Side-chain replacements in a nanobody designed against a LexA repressor

The target was the LexA repressor from Planctomycetaceae, or possibly one domain of it, with the sequence: MQTTDISTRKTLTEKQEAIYSFIKQEITQQRLSPTVREIAEQFGIRSSNGVMCHLRALERKGWIKRDHYLSRGITLIAEPVTQMITLTPGEAGCIGEIYLGCVGVKDRSVTLELIAPDTMGEVRKDP

The starting nanobody, numbered sequentially and not by an antibody scheme, was: EVQLVESGGGLVQAGGSLRLSCAASGFTVSRDAMYWYRQAPGKEREWVAAITVRGRTLYADSVKGRFTISRDNSKNTVYLQMNSLKPEDTAVYYCNVSIDLGGGYEESYWGQGTQVTVSS

Computed backbone of the complex, before any changes:
Amino acid sequence: MQTTDISTRKTLTEKQEAIYSFIKQEITQQRLSPTVREIAEQFGIRSSNGVMCHLRALERKGWIKRDHYLSRGITLIAEPVTQMITLTPGEAGCIGEIYLGCVGVKDRSVTLELIAPDTMGEVRKDP
Amino acid sequence: EVQLVESGGGLVQAGGSLRLSCAASGFTVSRDAMYWYRQAPGKEREWVAAITVRGRTLYADSVKGRFTISRDNSKNTVYLQMNSLKPEDTAVYYCNVSIDLGGGYEESYWGQGTQVTVSS
């Protein structure tokens, strides 16, 4: 494994890991988050409150985000990872939908080009 | 009385296979999600696999593609087929069910575990 994780996620209980795995599988394979009722049916939980306790824990621990106004409003929180690429001027690489190019090197400065989905936010220098 | 009894553990060389069984009594295995966990010495217990009420199978990333959970309702038994075993799979393996008691409360039942040892 060549990544170094910088995670804001807290450790899940064993049952919460299984529920998270189900949610992730549904989102990645079916392109829709499961409803509270669907989770309850899969895990034999008789009340919506029992499911909601687990979902609140998953959200508090940084694994999911919920839009409380949508029945299918669960999204996964992306975990940041560190990856390394070596580029000379004119070379580029990508990860998923993110393009990273080395425009140039001048003195002690590197100029990079970043193309990413607009949902990623603005590029900024870290103070 | 809910009881879970694991069996099928043993010593196996790396790359080998084992099939674990979890015989259940006092409840019906298809009415609740069933789980496999494992605990290596000095480590926290970790989730390995689950089979849901509707038959969906779920796996931890570390075992995905190598382990298969299944259920035989006629024998009231859940299985864990473990292939391509690695030394890091060495642990006591536990079967588990959490039965919904209603009102948002659950009761968790565990077997006594079965030892799996994978030698290099």
């Amino acid at each position: 494994m060549q990544t170094t994780d910088i995670s804001t996620r807290k450790t899940l209980t064993e049952k919460q890991e299984a529920i998270y795995s189900f949610i992730k599988q549904e989102i990645t394979q079916q392109r829709l988050s499961p409803t509270v009722r669907e989770i309850a049916e899969q895990f034999g939980i008789r009340s919506s409150n029992g499911v909601m306790c687990h979902l609140r824990a998953l959200e508090r621990k940084g694994w999911i985000k919920r839009d409380h106004y949508l029945s299918r409003g669960i999204t996964l929180i992306a975990e940041p990872v560190t990856q390394m690429i070596t580029l000379t001027p004119g070379e580029a690489g990508c990860i998923g939908e993110i393009y990273l190019g080395c425009v140039g090197v001048k003195d002690r400065s590197v100029t990079l080009e970043l193309i990413a989905p607009d949902t990623m936010g603005e590029v900024r220098k870290d103070p | 009385e809910v009881q879970l009894v694991e069996s099928g553990g043993g010593l196996v060389q790396a790359g080998g296979s084992l099939r674990l069984s979890c015989a259940a009594s006092g409840f019906t295995v298809s009415r609740d999600a069933m789980y496999w966990y494992r605990q290596a010495p000095g480590k926290e217990r970790e989730w390995v696999a689950a089979i849901t009420v509707r038959g969906r199978t779920l796996y931890a990333d570390s075992v995905k593609g190598r382990f298969t959970i299944s259920r035989d309702n006629s024998k009231n038994t859940v299985y864990l087929q473990m292939n391509s075993l690695k030394p890091e799979d060495t642990a006591v393996y536990y079967c588990n069910v959490s039965i919904d008691l209603g009102g948002g409360y659950e009761e968790s039942y565990w077997g006594q575990g079965t030892q799996v040892t994978v030698s290099s």

All structures and outcomes were computed rather than measured, with each effect judged by comparing predicted interfaces.

The first step introduced L58N and Y59M into the nanobody's CDR2, and the variant was predicted to bind more weakly than the starting design. L58 had rested against target F22 and F43, whereas Y59 only grazed target S21. The variant could not be placed reliably, but a polar amide was probably a poor substitute for leucine beside aromatic rings. The starting design remained the current lead.

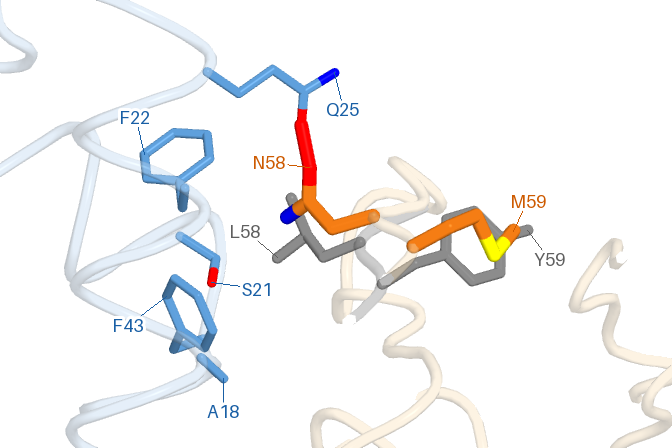
L58N and Y59M near target S21, F22 and F43, with old side chains in gray, new ones in orange and target residues in blue. Dashes in these pictures mark polar contacts in a single prediction; the text follows the consensus of the predictions, so the two can differ.

T52Q and E106V also weakened predicted binding and were discarded. T52 had hydrogen-bonded to target Q42, and E106, in CDR3, had formed a salt bridge with target K15. No dependable structure emerged, though valine cannot make that bridge and the longer glutamine may have misplaced the hydrogen bond.

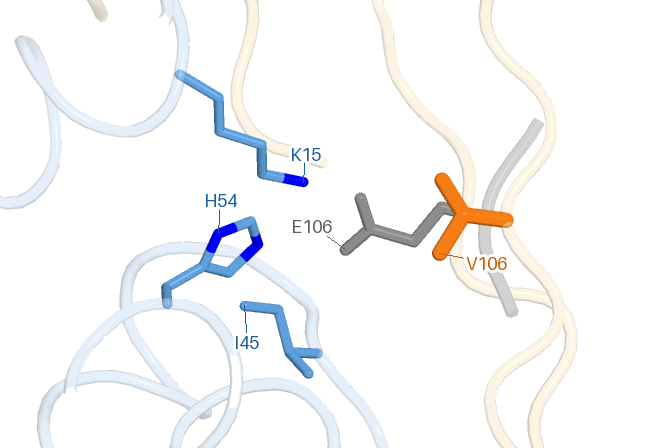
E106V laid onto the earlier pose, near target K15, I45 and H54.

With R56V and S98Y, the nanobody was predicted to bind more tightly, and it became the current lead. R56 had made a hydrogen bond to target Q25 and a salt bridge with target E26; valine gave these up and lay against the ring of target F22. In CDR3, Y98 pressed against target K15, which serine had scarcely reached. Added nonpolar contact at either position may have outweighed the lost polar bonds and the separation of binder L58 from target F43.

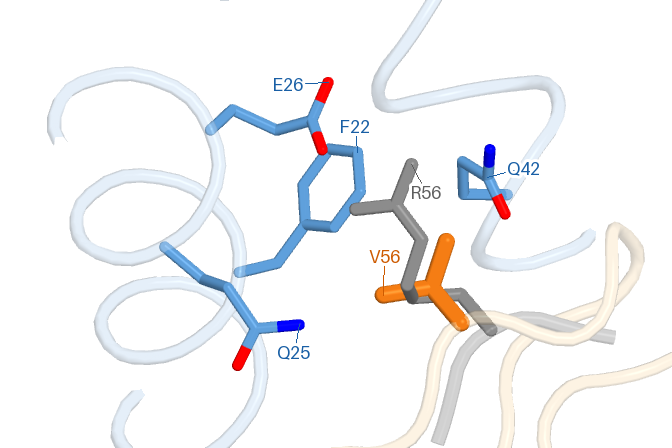
R56V with target F22, Q25 and E26.

The next step combined V56T, Y59S and E106Q, giving a variant that was predicted to bind far more weakly and was dropped. Threonine put a hydroxyl where V56 had met target F22, glutamine removed the charge that had paired E106 with target K15, and serine replaced a ring that only brushed target S21. Without a reliable pose, the damage could not be apportioned.

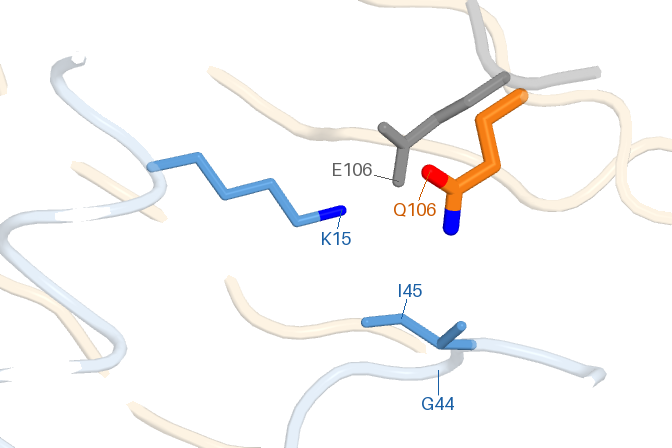
E106Q superimposed on the earlier pose, beside target K15, G44 and I45.

Predicted binding was also much weaker after A33I and L101Q, so neither was kept. A33, in CDR1, had sat against target F43, while L101 had made only glancing contact with target R46. The variant's placement was uncertain, but a branched side chain may have overfilled a space suited to alanine's methyl group.

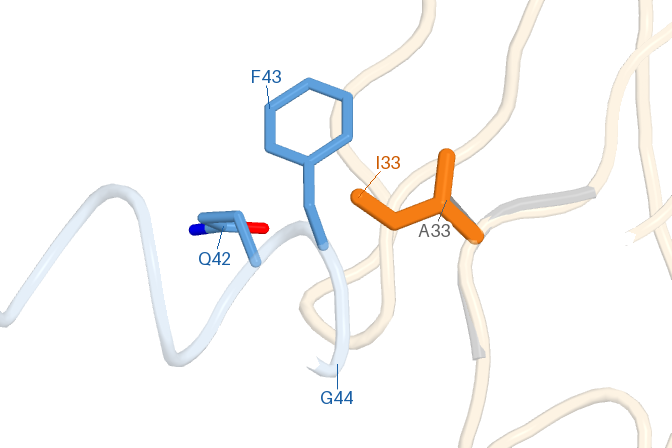
A33I laid onto the earlier pose, near target Q42, F43 and G44.

V53I and T57V produced a design predicted to bind more tightly, and both were carried forward. Position 53 retained its packing and its backbone-to-backbone hydrogen bond with target Q42, and position 57 its backbone hydrogen bond to target Q25. Such main-chain bonds can survive a change of side chain. Nearby, binder T52 gained contact with target F43, suggesting that CDR2 had settled more closely.

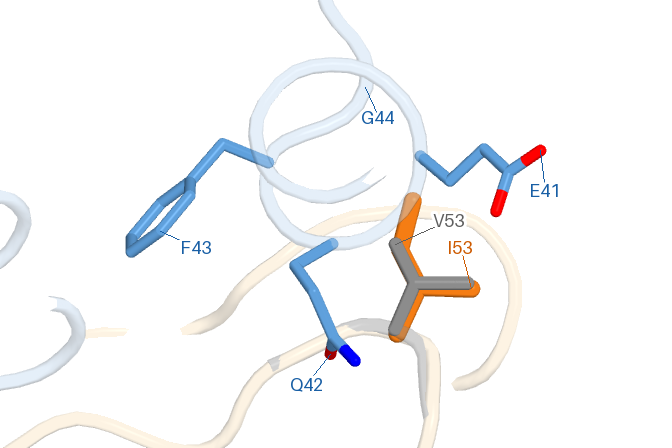
V53I with target E41, Q42 and F43.

The variant carrying R54K and L101R was likewise predicted to bind more tightly and took over as the current lead. Lysine preserved the salt bridge with target E41 and the packing against target Q42, although a backbone hydrogen bond to the latter disappeared. R101 made a backbone hydrogen bond to target R46, which leucine had hardly touched. Since two arginines repel, any benefit there probably came from backbone placement and not from their charges.

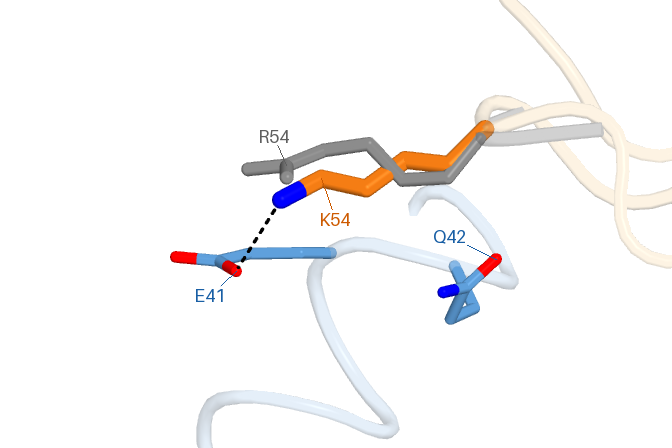
R54K beside target E41 and Q42.

V56I together with Y98L gave weaker predicted binding and was set aside. I56 still lay on target F22 and L98 on target K15, as their predecessors had, but binder framework residue W47 lost contact with target E14. The local contacts offered no clear explanation.

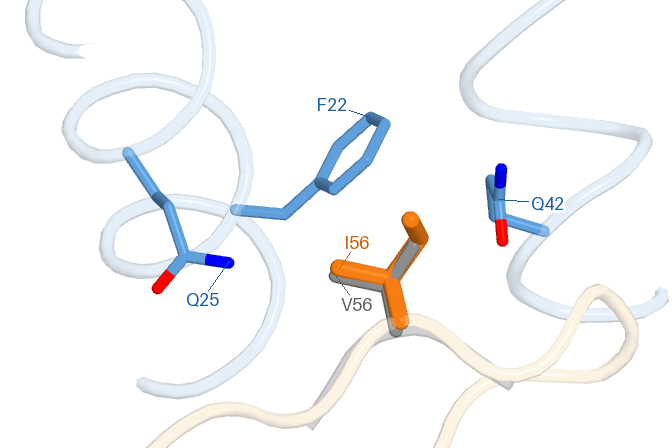
V56I with target F22, Q25 and Q42.

After Y35R and V56Y, the nanobody was predicted to bind much more weakly, and the current lead stood. Y35 had covered target A18, and V56 had adjoined target F22. No trustworthy pose was obtained; a charge beside the small, nonpolar alanine or a bulky ring in valine's place could each have disturbed the fit.

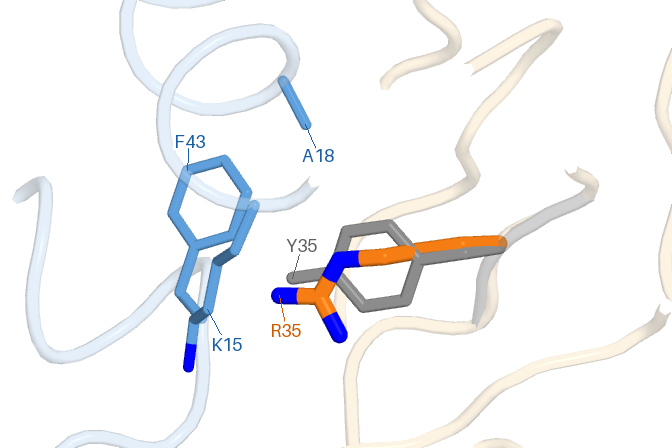
Y35R laid onto the earlier pose, near target K15, A18 and F43.

A50G, L58D and Y98R were tried together and rejected, as predicted binding was far weaker. A50 had only skimmed target A18, but L58 had nestled among target S21, F22 and Q25, and Y98 against target K15. The new contacts could not be established. Burying aspartate beside a phenyl ring and bringing arginine toward a lysine were both plausible penalties.

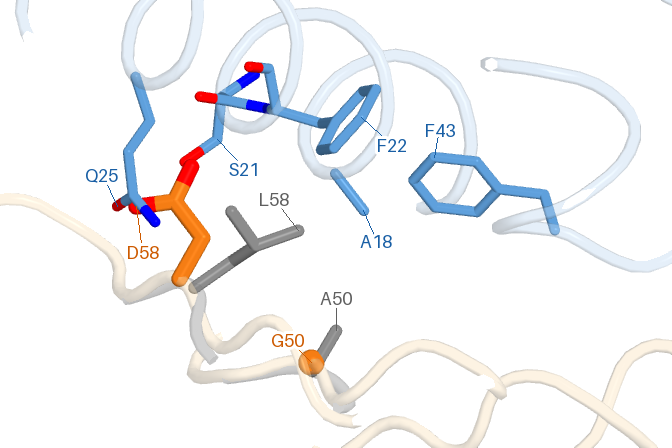
L58D and A50G superimposed on the earlier pose, with target A18, S21, F22 and Q25.

The combination of I53F, Y98N and D100N was also predicted to bind far more weakly and went no further. I53 had engaged target Q42, Y98 had leaned on target K15, and D100 had hydrogen-bonded with target R46. The variant had no well-defined placement. Crowding by phenylalanine, loss of the tyrosine surface and removal of a negative charge beside arginine might all have contributed.

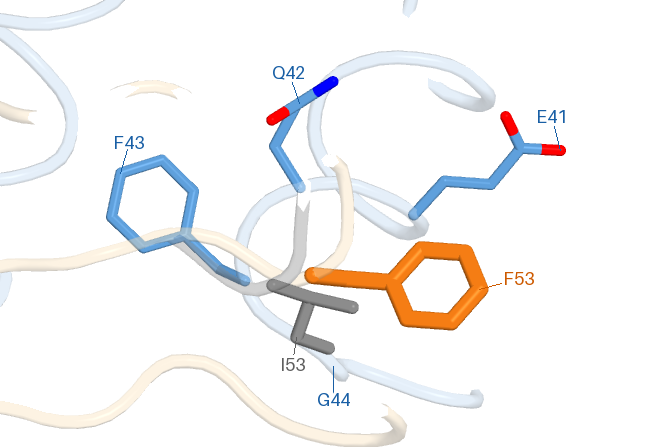
I53F with target E41, Q42 and F43.

Y35L, Y98S and E106D yielded tighter predicted binding, and this design became the current lead. L35 kept tyrosine's contact with target A18 and also reached target E14. Serine, restored at position 98, still touched target K15 and added a backbone hydrogen bond to it, so the tyrosine was dispensable in this setting. The shorter D106 preserved the salt bridge with target K15, packed against it and gained a hydrogen bond to target H54.

The changes spread beyond these positions. Binder I53 reached target F43, while binder N96 touched target E14 and binder S108 hydrogen-bonded to it. In the nanobody framework, R45 lost a salt bridge with target E14, and W47 parted from target E14 and A18. The smaller side chains may jointly have let CDR3 approach the target helix more closely.

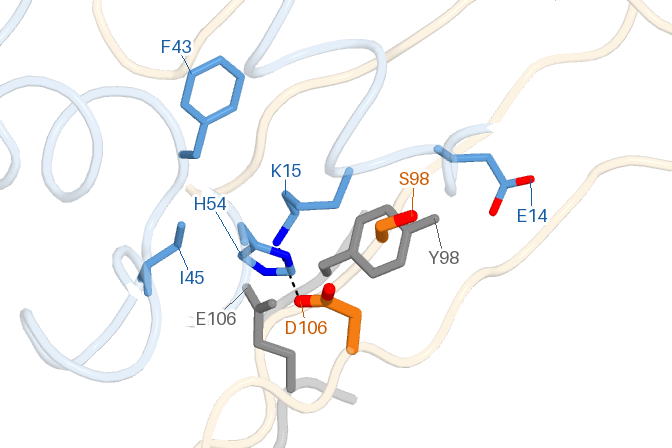
E106D and Y98S with target E14, K15 and H54.

With S98R, G103H and G104R, the design was predicted to bind much more weakly and was not retained. R98 only grazed target K15, which serine had hydrogen-bonded through the backbone. The glycines had lightly touched the target around C53, whereas their replacements found no consistent partner. The pose shifted, taking binder L35 off target E14 and A18 and binder N96 off target E14. Repulsion from the lysine or reduced loop flexibility may have been responsible.

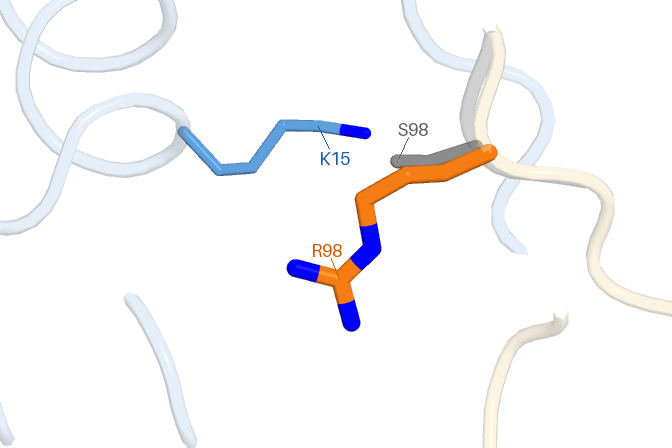
S98R beside target K15, with the old binder laid onto the new pose.

Much weaker predicted binding also followed T52K and G104F, which were abandoned. T52 had hydrogen-bonded to target Q42 and touched target F43; K52 instead paired with target E26 and lay against target Q30 and L32. Position 104 left the vicinity of target C53 for a backbone hydrogen bond with target A78. These contacts belonged to a different pose, suggesting that the original one could not accommodate one or both larger residues.

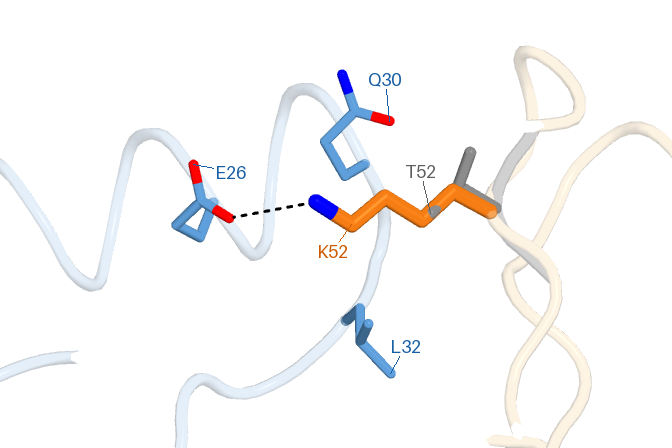
T52K with target E26, Q30 and L32, the old binder laid onto the new pose.

T52S and G103I left predicted binding about the same, and the current lead was kept. Serine maintained the hydrogen bond to target Q42 but, lacking threonine's methyl group, no longer touched target F43. I103 met target N49 where glycine had brushed target C53, and binder L35 lost contact with target A18. Small gains and losses may have cancelled.

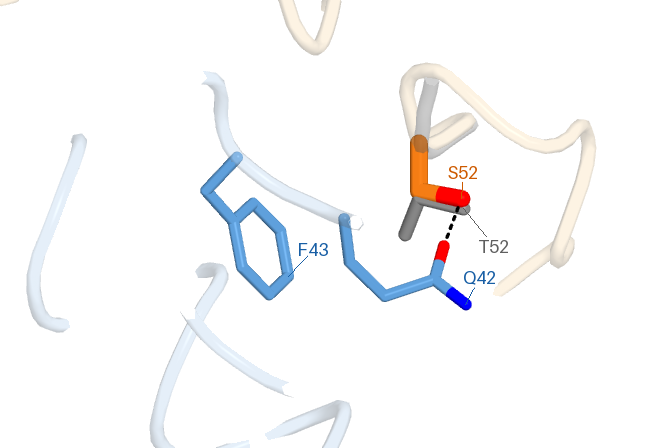
T52S beside target Q42 and F43.

The nanobody bearing G104S and S108R was predicted to bind more weakly and was passed over. R108 turned serine's hydrogen bond with target E14 into a salt bridge, and binder K54 and D100 gained packing against target E41 and R46, respectively. However, S104 lost glycine's light contacts with target G50, C53 and H54, and binder D106 lost its hydrogen bond to that histidine. The new salt bridge apparently did not compensate.

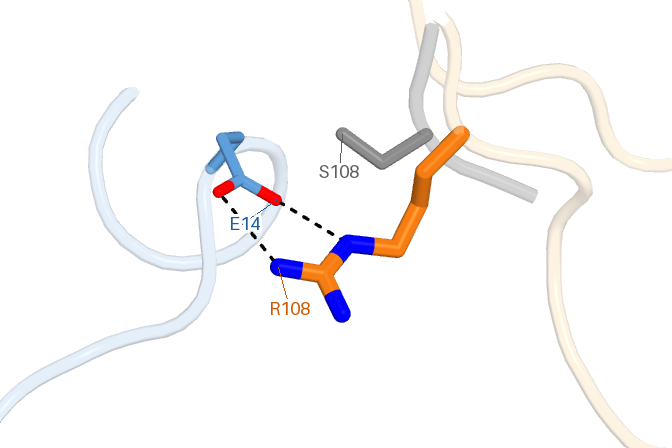
S108R with target E14.

I53T and D106K made predicted binding far weaker, and neither was adopted. I53 had rested on target Q42 and F43, while D106 had linked target K15 and H54. No reliable complex was modelled, but reversing the charge opposite a lysine probably created repulsion, and threonine offered less nonpolar surface to the phenylalanine.

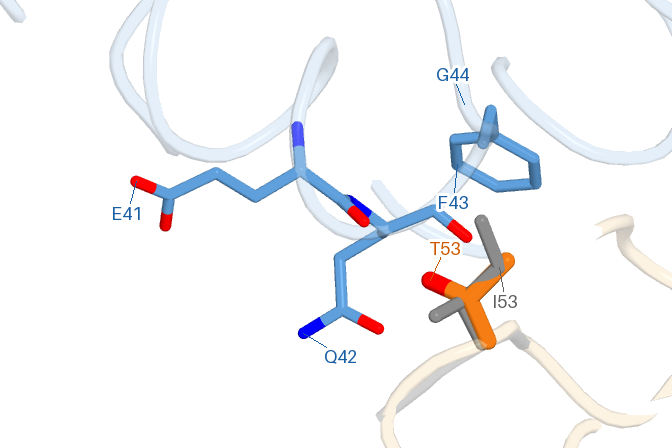
I53T laid onto the earlier pose, near target E41, Q42 and F43.

The best design overall therefore came from the twelfth step and carried Y35L, V53I, R54K, R56V, T57V, L101R and E106D. It was predicted to bind far more tightly than the starting nanobody, through a confidently modelled interface.

Its sequence was: EVQLVESGGGLVQAGGSLRLSCAASGFTVSRDAMLWYRQAPGKEREWVAAITIKGVVLYADSVKGRFTISRDNSKNTVYLQMNSLKPEDTAVYYCNVSIDRGGGYDESYWGQGTQVTVSS

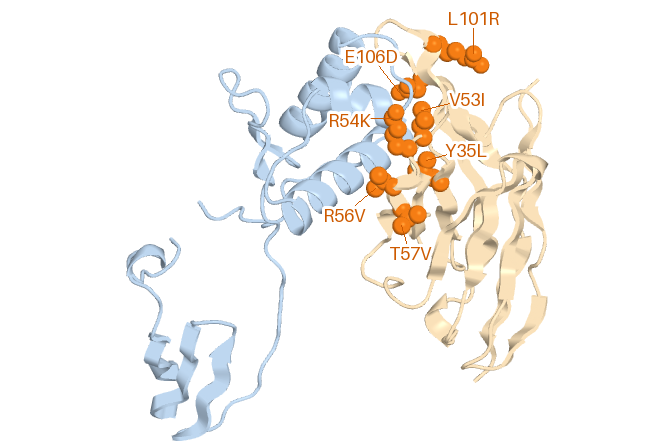
The whole final complex, with the target in pale blue, the binder in pale orange and side chains that differ from the start as orange spheres.

Because replacements were always combined, the preferences of individual positions remained inferences. Against target F22 and F43, the predictions favored aliphatic binder residues of matched size: alanine at 33, isoleucine at 53, valine at 56 and leucine at 58. A small hydroxyl-bearing residue at binder position 52 suited target Q42, while the backbones of binder residues 53 and 57 held target Q42 and Q25.

Around target E14, K15 and A18, the predictions favored a binder with leucine at 35, serines at 98 and 108, and an acid at 106, where aspartate also reached target H54. Binder Y37, N96 and W110 surrounded target E14, and binder W47 covered target E17 and S21. Binder D100 supplied hydrogen bonds and a salt bridge to target R46, although binder R101 left a like charge close by.

The predictions disfavored variants that put polar residues at binder positions 53 or 58, removed the negative charge at 100 or 106, introduced arginine at 35, 98 or 108, or replaced G104. They also argued against enlarging the favored side chains at 33, 52, 53 and 56, where a close fit appeared to matter more than added bulk.